# Side-chain changes in a nanobody modeled against a helix-turn-helix protein

## The sequences and the site

Target, a helix-turn-helix protein from Alphaproteobacteria (possibly a single domain of it): MTPQQCKAARAMLGLSQDGLAKRSGVAVSSIIPFEKGQRAPRNATLAAIRTALEAAGVEFIEENGGGAGVRLRR

Starting binder, a 116-residue nanobody (VHH): EVQLVESGGGLVQAGGSLRLFCAASGFTLSSVDTAWLRQAPGKRREWVALIDKDGDTNYADSVKDRFTISRDNAKNTVSLQMNSLKPEDTAIYFCARAGDGLSELWGQGTQVTVSS

Folding the sequences together gives this model.
């Protein structure tokens, strides 16, 4: 999951960075620099964010088969 | 009261250009992140482009270098310039906001049809 995919996913869900922090259990101070491309979070942190976004209804599209993207399951 | 309205869609030939607009009422686009989404017939809704409240832009790989998102704070609009259009870009295009955990908000959409 790239910074761009994270920003796109939470925008599709109507979530602020604080809203994503609440859903994922991750501090907003980890989300902000990740989305800015300034710092890579630990794998556990990245997994928590991804899990929260997927649970809310997002699918991440892998680069193989048309490039990285995001779509809604429904 | 709170509303997003998309416009600017139409029929265009492959290789052509089209500019979409998203107008907000009841809130200020400069205070939220704004995304363009699209949904082709029989497909799920997918992300196209995003402009955050700081003005940074991001694009899906499928539209990178062909589409440009921008925001006009004075008019409270976001636009999507679409160049080098392909038949695969045919879809209903929606704008959506993300700001503070409010309910998702998007407009009715505007149809873009790219003929070969």
């Amino acid at each position: 999951m790239t910074p761009q995919q994270c920003k796109a996913a939470r925008a599709m869900l109507g979530l602020s960075q604080d809203g994503l922090a609440k859903r994922s259990g991750v501090a907003v101070s980890s989300i902000i620099p990740f989305e800015k491309g300034q710092r890579a979070p630990r794998n556990a942190t990245l997994a928590a964010i991804r899990t929260a976004l997927e649970a809310a209804g997002v699918e991440f599209i892998e680069e193989n088969g048309g490039g990285a993207g995001v779509r809604l399951r429904r | 009261e709170v509303q997003l309205v998309e416009s600017g869609g139409g029929l265009v030939q492959a290789g052509g250009s089209l500019r979409l607009f998203c107008a907000a009422s009841g809130f200020t686009l400069s205070s939220v992140d704004t995304a363009w989404l699209r949904q082709a017939p029989g497909k799920r809704r997918e992300w196209v482009a995003l402009i955050d409240k700081d003005g940074d832009t991001n694009y899906a790989d499928s539209v990178k270098d062909r589409f440009t998102i921008s925001r006009d704070n004075a008019k409270n609009t976001v636009s999507l310039q679409m160049n080098s259009l392909k038949p695969e870009d045919t879809a209903i295009y929606f704008c959506a906001r993300a700001g503070d955990g409010l309910s998702e908000l998007w407009g009715q959409g505007t149809q873009v049809t790219v003929s070969s």

Residues are numbered sequentially along each chain, not by an antibody scheme. All structures and outcomes were computed rather than measured, so every statement about binding is a prediction.

The site joined the target's helix running through Q4, K7, R10 and M12, the following loop at G14 to S16, and a strand at G69 to L72. At the start, binder framework residues R44 to W47 lay along that strand. Binder D33 in CDR1 formed a salt bridge with target R10, CDR2 faced target K7, and A98 in CDR3 rested against target A11 and G14. Each variant was made from the best design so far and compared with it.

## CDR3 and the target loop around G14

E104R, in CDR3, was favored by the calculation and carried forward. The glutamate had only grazed target M12 and L13, whereas the arginine packed against L13 and G14. Its longer, positively charged side chain may suit this helix end, where backbone carbonyls tend to be exposed. Binder R44 and D100 gained packing with target R74 and S16, respectively, although binder D54 lost its salt bridge to target K36.

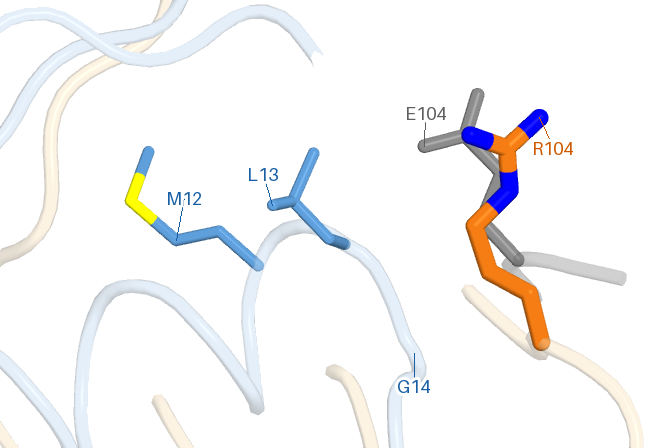
E104R beside target M12, L13 and G14, with the old side chain in gray, the new one in orange and target residues in blue. Only one of the repeated predictions is pictured each time, with dashes for its possible hydrogen bonds; the description keeps to bonds found in a majority of the models.

Combining D52W and D54Y in CDR2 with R104W was strongly disfavored. The variant could not be placed reliably on the target, so its contacts were unknown. Aromatic rings had replaced the aspartate paired with target K7, another near K36, and the arginine against L13. Lost charge and added bulk were both plausible causes.

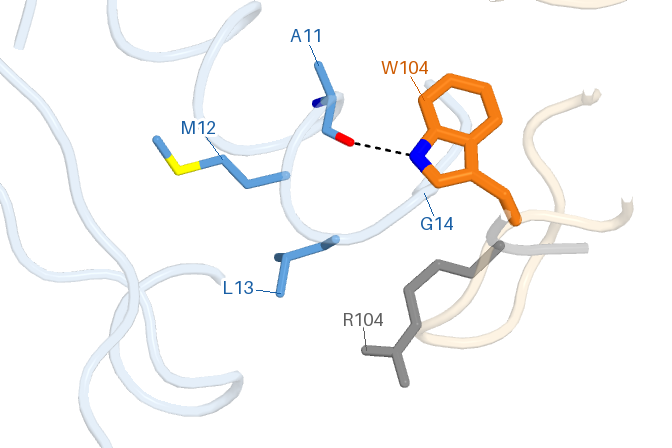
R104W near target A11, M12, L13 and G14.

D56S in CDR2, with A98P and R104S, was predicted to destabilize the complex greatly, and no dependable binding geometry emerged. D56 had scarcely reached target K7, so the CDR3 changes seemed likelier causes: proline constrains the backbone beside target A11 and G14, and serine lacks arginine's reach toward L13.

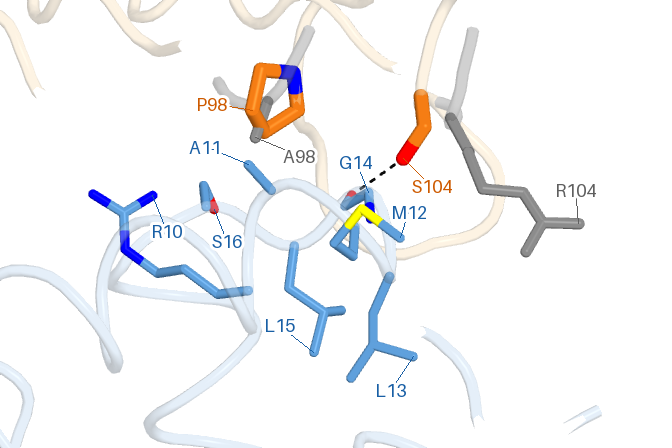
A98P and R104S alongside target R10 to S16.

A98S alone left the prediction essentially unchanged and was not kept. Alanine's packing on target A11 and G14 gave way to glancing contacts. Binder G99 and R104 gained hydrogen bonds to the backbone of target G14 and A56, respectively, while binder W47 and D100 lost packing. These shifts may have offset one another.

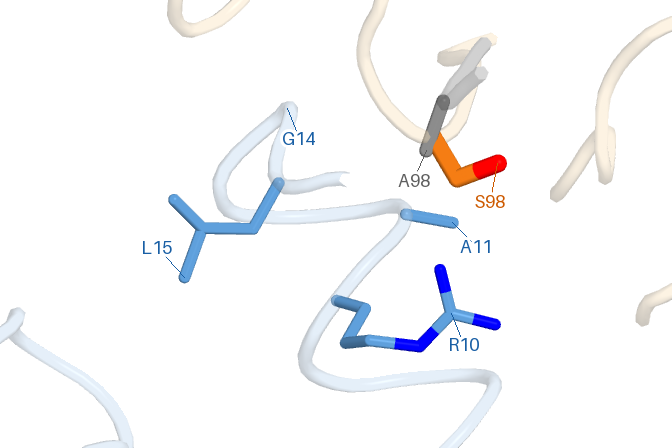
A98S near target R10, A11, G14 and L15.

The calculation strongly disfavored N58V in CDR2 together with A98L and L102I. V58 packed on target K7 but lacked the asparagine's hydrogen bond to it and its contact with Q4. L98 extended the packing to target L15, and I102 remained peripheral. Although binder G99 gained backbone hydrogen bonds, binder R45 and E46 lost their hold on target L72 and R71. A closer fit at the loop may have come at the strand's expense.

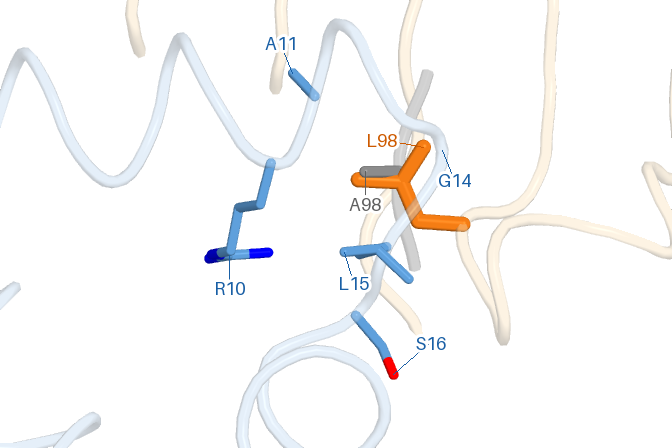
A98L among target R10, A11, G14, L15 and S16.

## CDR2, CDR3 and the target helix around K7

Y59F, in CDR2, was neither favored nor disfavored, and the tyrosine stayed. Neither ring made lasting contact with the target, consistent with the hydroxyl contributing little.

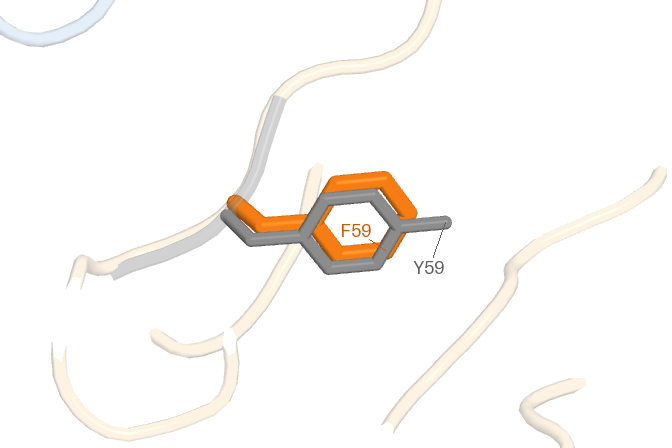
Y59F, with no target residue close enough to be drawn.

A large destabilization was predicted for L50V in CDR2 with A98Y and D100E, and the binder's position became uncertain. L50 had packed on target K7, and D100 had hydrogen-bonded to target S16 while lying near the like-charged D18. Valine shortened the first side chain, glutamate kept the unfavorable charge, and tyrosine may have been too large beside target A11.

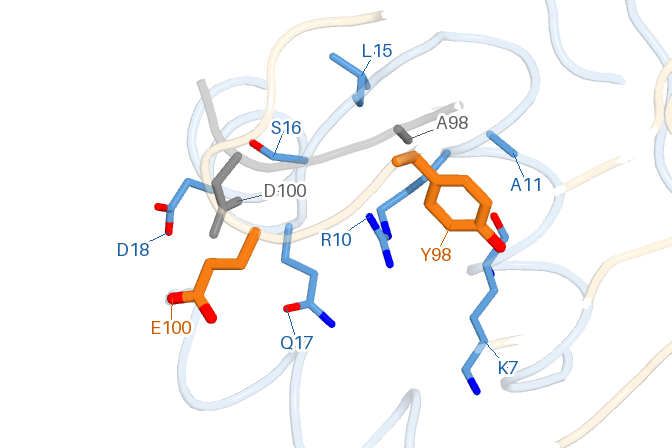
A98Y and D100E with target K7, R10, A11 and L15 to D18.

D54R, D56W and R104P together were heavily disfavored, yielding no trustworthy model of the complex. The aspartates had lain at the fringe of target K36 and K7, where a positive charge or a bulky ring might fit poorly. Proline also removed the arginine that had packed on target L13 and G14.

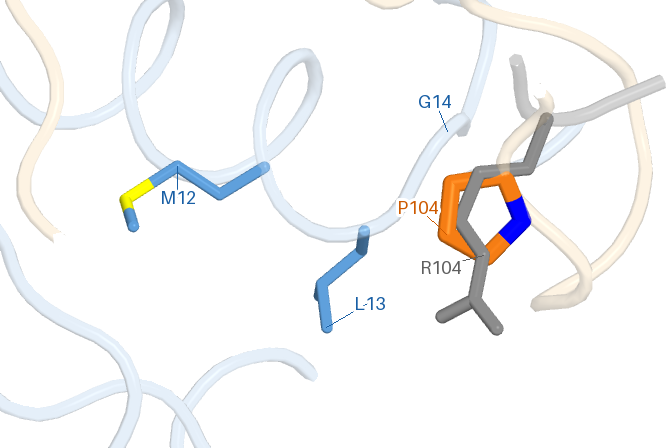
R104P next to target M12, L13 and G14.

The variant carrying L50R, D54E and R104I was predicted to be far less stable, with its docking unresolved. D54E preserved charge, but L50R put a cation where leucine had packed on target K7, inviting repulsion. Isoleucine at 104 offered neither arginine's length nor its charge.

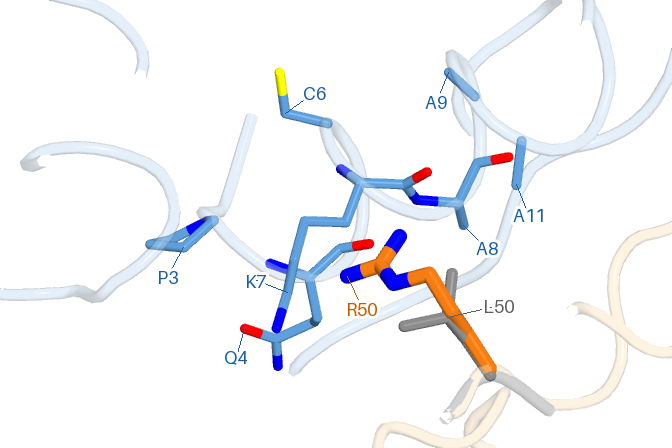
L50R laid onto the earlier design's pose, near target Q4, K7, A8 and A11.

L50N, D54V and D56T, all in CDR2, were also strongly disfavored. N50 only brushed target K7 and A8, and V54 and T56 made no sustained contact. Binder N58 lost its hydrogen bond to K7, and binder R44 and A98 lost some packing. This suggested that the target lysine was better served by nonpolar contact along its chain and acidic groups nearby.

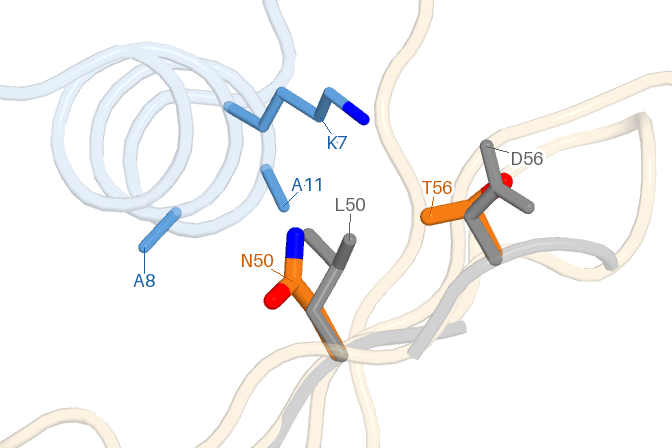
L50N and D56T near target K7, A8 and A11.

## The CDR loops around target R10 and Q4

A98E, D100S and S103G, all in CDR3, were predicted to stabilize the complex and entered the best design so far. E98 formed a salt bridge with target R10, which alanine could not, and packed on S16. S100 gave up the aspartate's hydrogen bond to target S16 but also removed a negative charge near D18. G103 lightly touched target L13 and G14, and binder G99 gained backbone hydrogen bonds to G14 and S16. Improved charge matching may have outweighed lost packing by binder W47 and R104, though no change was tested alone.

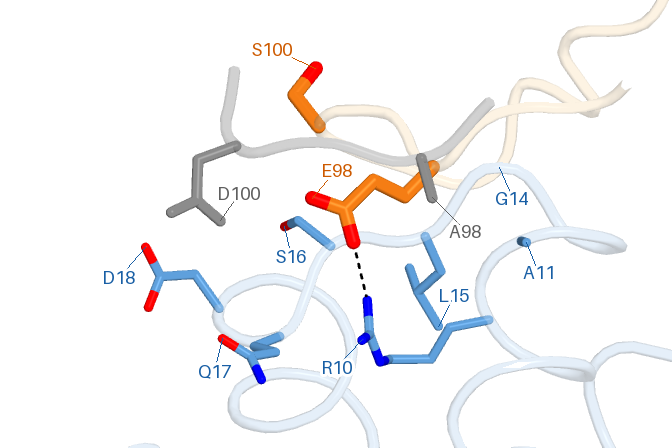
A98E and D100S with target R10, A11 and G14 to D18.

The calculation favored N58A and Y59F with the CDR3 change L105F, and all were retained. A58 kept the packing on target Q4 but lost the hydrogen bond to K7, and neither phenylalanine made steady target contact. Binder W47 regained packing on target M12, while CDR3 lost contacts with target S16 and R23. Y59F had been neutral earlier, which hinted at the other changes, but the contacts did not clearly explain the gain.

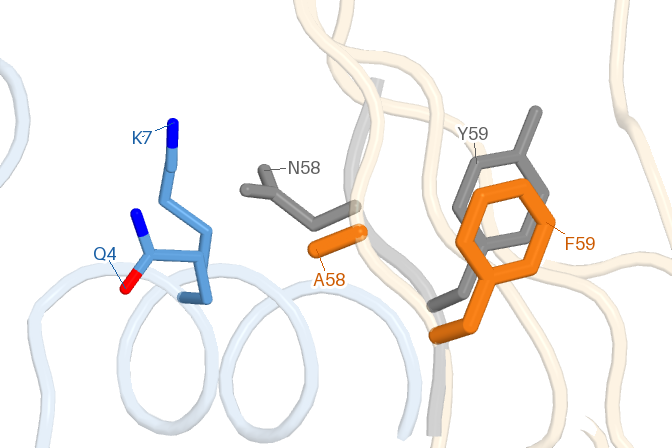
N58A and Y59F near target Q4 and K7.

S100P, G103A and R104L were predicted to destabilize the complex severely, leaving no reliable arrangement to inspect. S100 had made a backbone hydrogen bond with target G14, and R104 had packed on L13 and hydrogen-bonded to the backbone of L13 and A56. Proline has no backbone NH, leucine's side chain cannot donate hydrogen bonds, and alanine restricts the loop more than glycine. Any of these could have mattered.

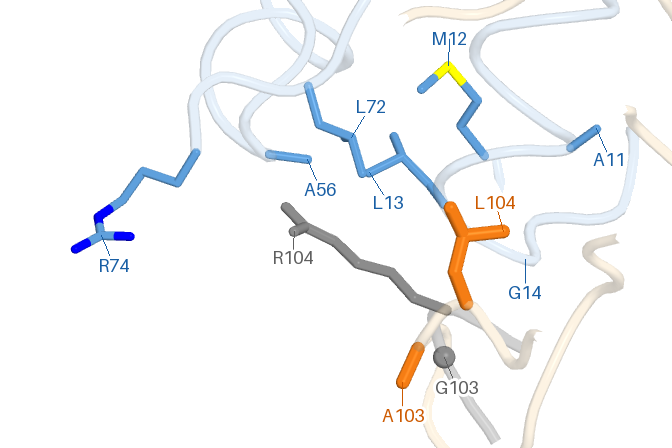
R104L and G103A with target A11 to G14, A56, L72 and R74.

R97I, at the base of CDR3, was disfavored by the calculation. Both residues made only marginal contact with target A11 and G14, so the contacts did not account for the result. The arginine may have supported the loop's shape.

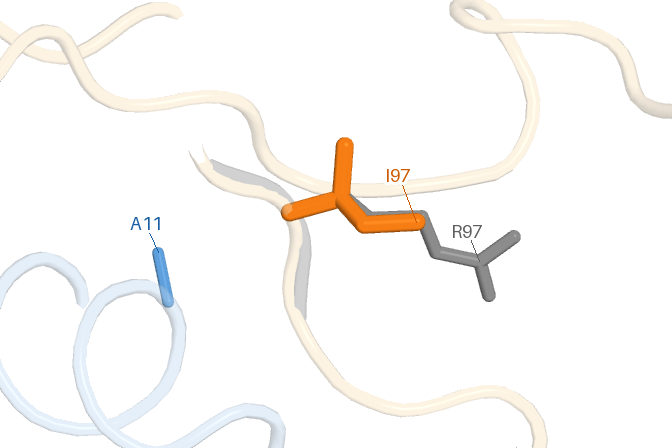
R97I beside target A11.

D33P, R97T and G99I together were strongly disfavored, and the modeling settled on no convincing complex. Proline removed the carboxylate paired with target R10, and R97 was again replaced. Isoleucine added a branched side chain where glycine's backbone had hydrogen-bonded to target G14 and L15, possibly blocking that close approach.

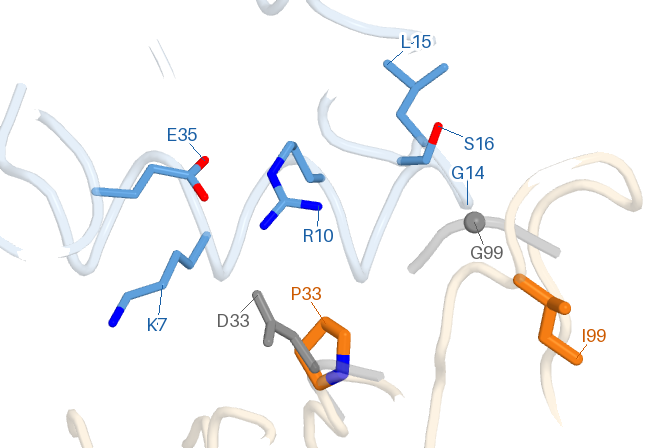
D33P and G99I laid onto the earlier design's pose, near target K7, R10, G14 to S16 and E35.

For E98A, S100D and R104K, the calculation predicted a large destabilization. A98 still packed on target A11, but the salt bridge to R10 was gone. D100 lacked the serine's backbone hydrogen bond to target G14. K104 kept no steady target contact despite its positive charge, suggesting that arginine's broader hydrogen-bonding group mattered, although the two reversions prevented a separate assessment.

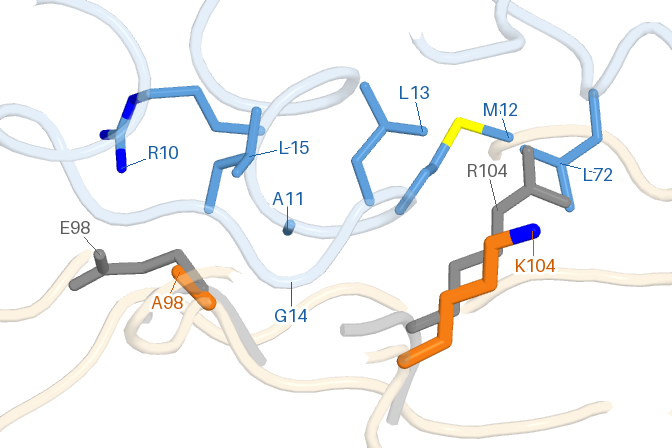
E98A and R104K with target R10 to L15 and L72.

## The interface as a whole

The best design overall carried N58A, Y59F, A98E, D100S, S103G, E104R and L105F. It was strongly favored over the start, and its interface was modeled with confidence.

Final sequence: EVQLVESGGGLVQAGGSLRLFCAASGFTLSSVDTAWLRQAPGKRREWVALIDKDGDTAFADSVKDRFTISRDNAKNTVSLQMNSLKPEDTAIYFCAREGSGLGRFWGQGTQVTVSS

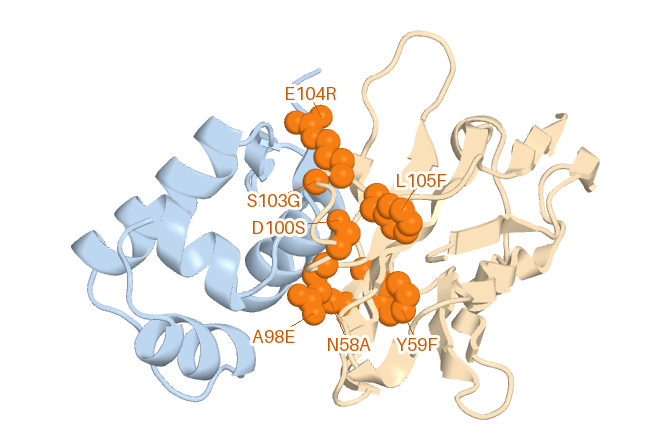
The final complex, with the target in pale blue, the binder in pale orange and side chains that differ from the start as orange spheres.

For this target, the predictions favor keeping the binder's framework against the strand: R44 paired with target E59, R45 and W47 hydrogen-bonded to the backbone of L72 and V70, and L37 and W47 covering M12. D61 adds hydrogen bonds to target A68. On the helix, they favor acidic binder residues at 33 and 98 for target R10, and leucine at 50 with aspartate at 52 for K7. At the loop, they favor small residues such as G99 and S100, whose backbones can meet target G14, and arginine at 104 against L13 and A56. Binder R97 appears worth keeping despite its sparse contacts.

The predictions argue against replacing R104, putting proline or aromatic bulk where CDR3 meets the target, placing positive charge against target K7 or negative charge near D18, and gaining loop contacts at the strand's expense. Most of these cautions come from combined changes, so they apply less certainly to any single substitution.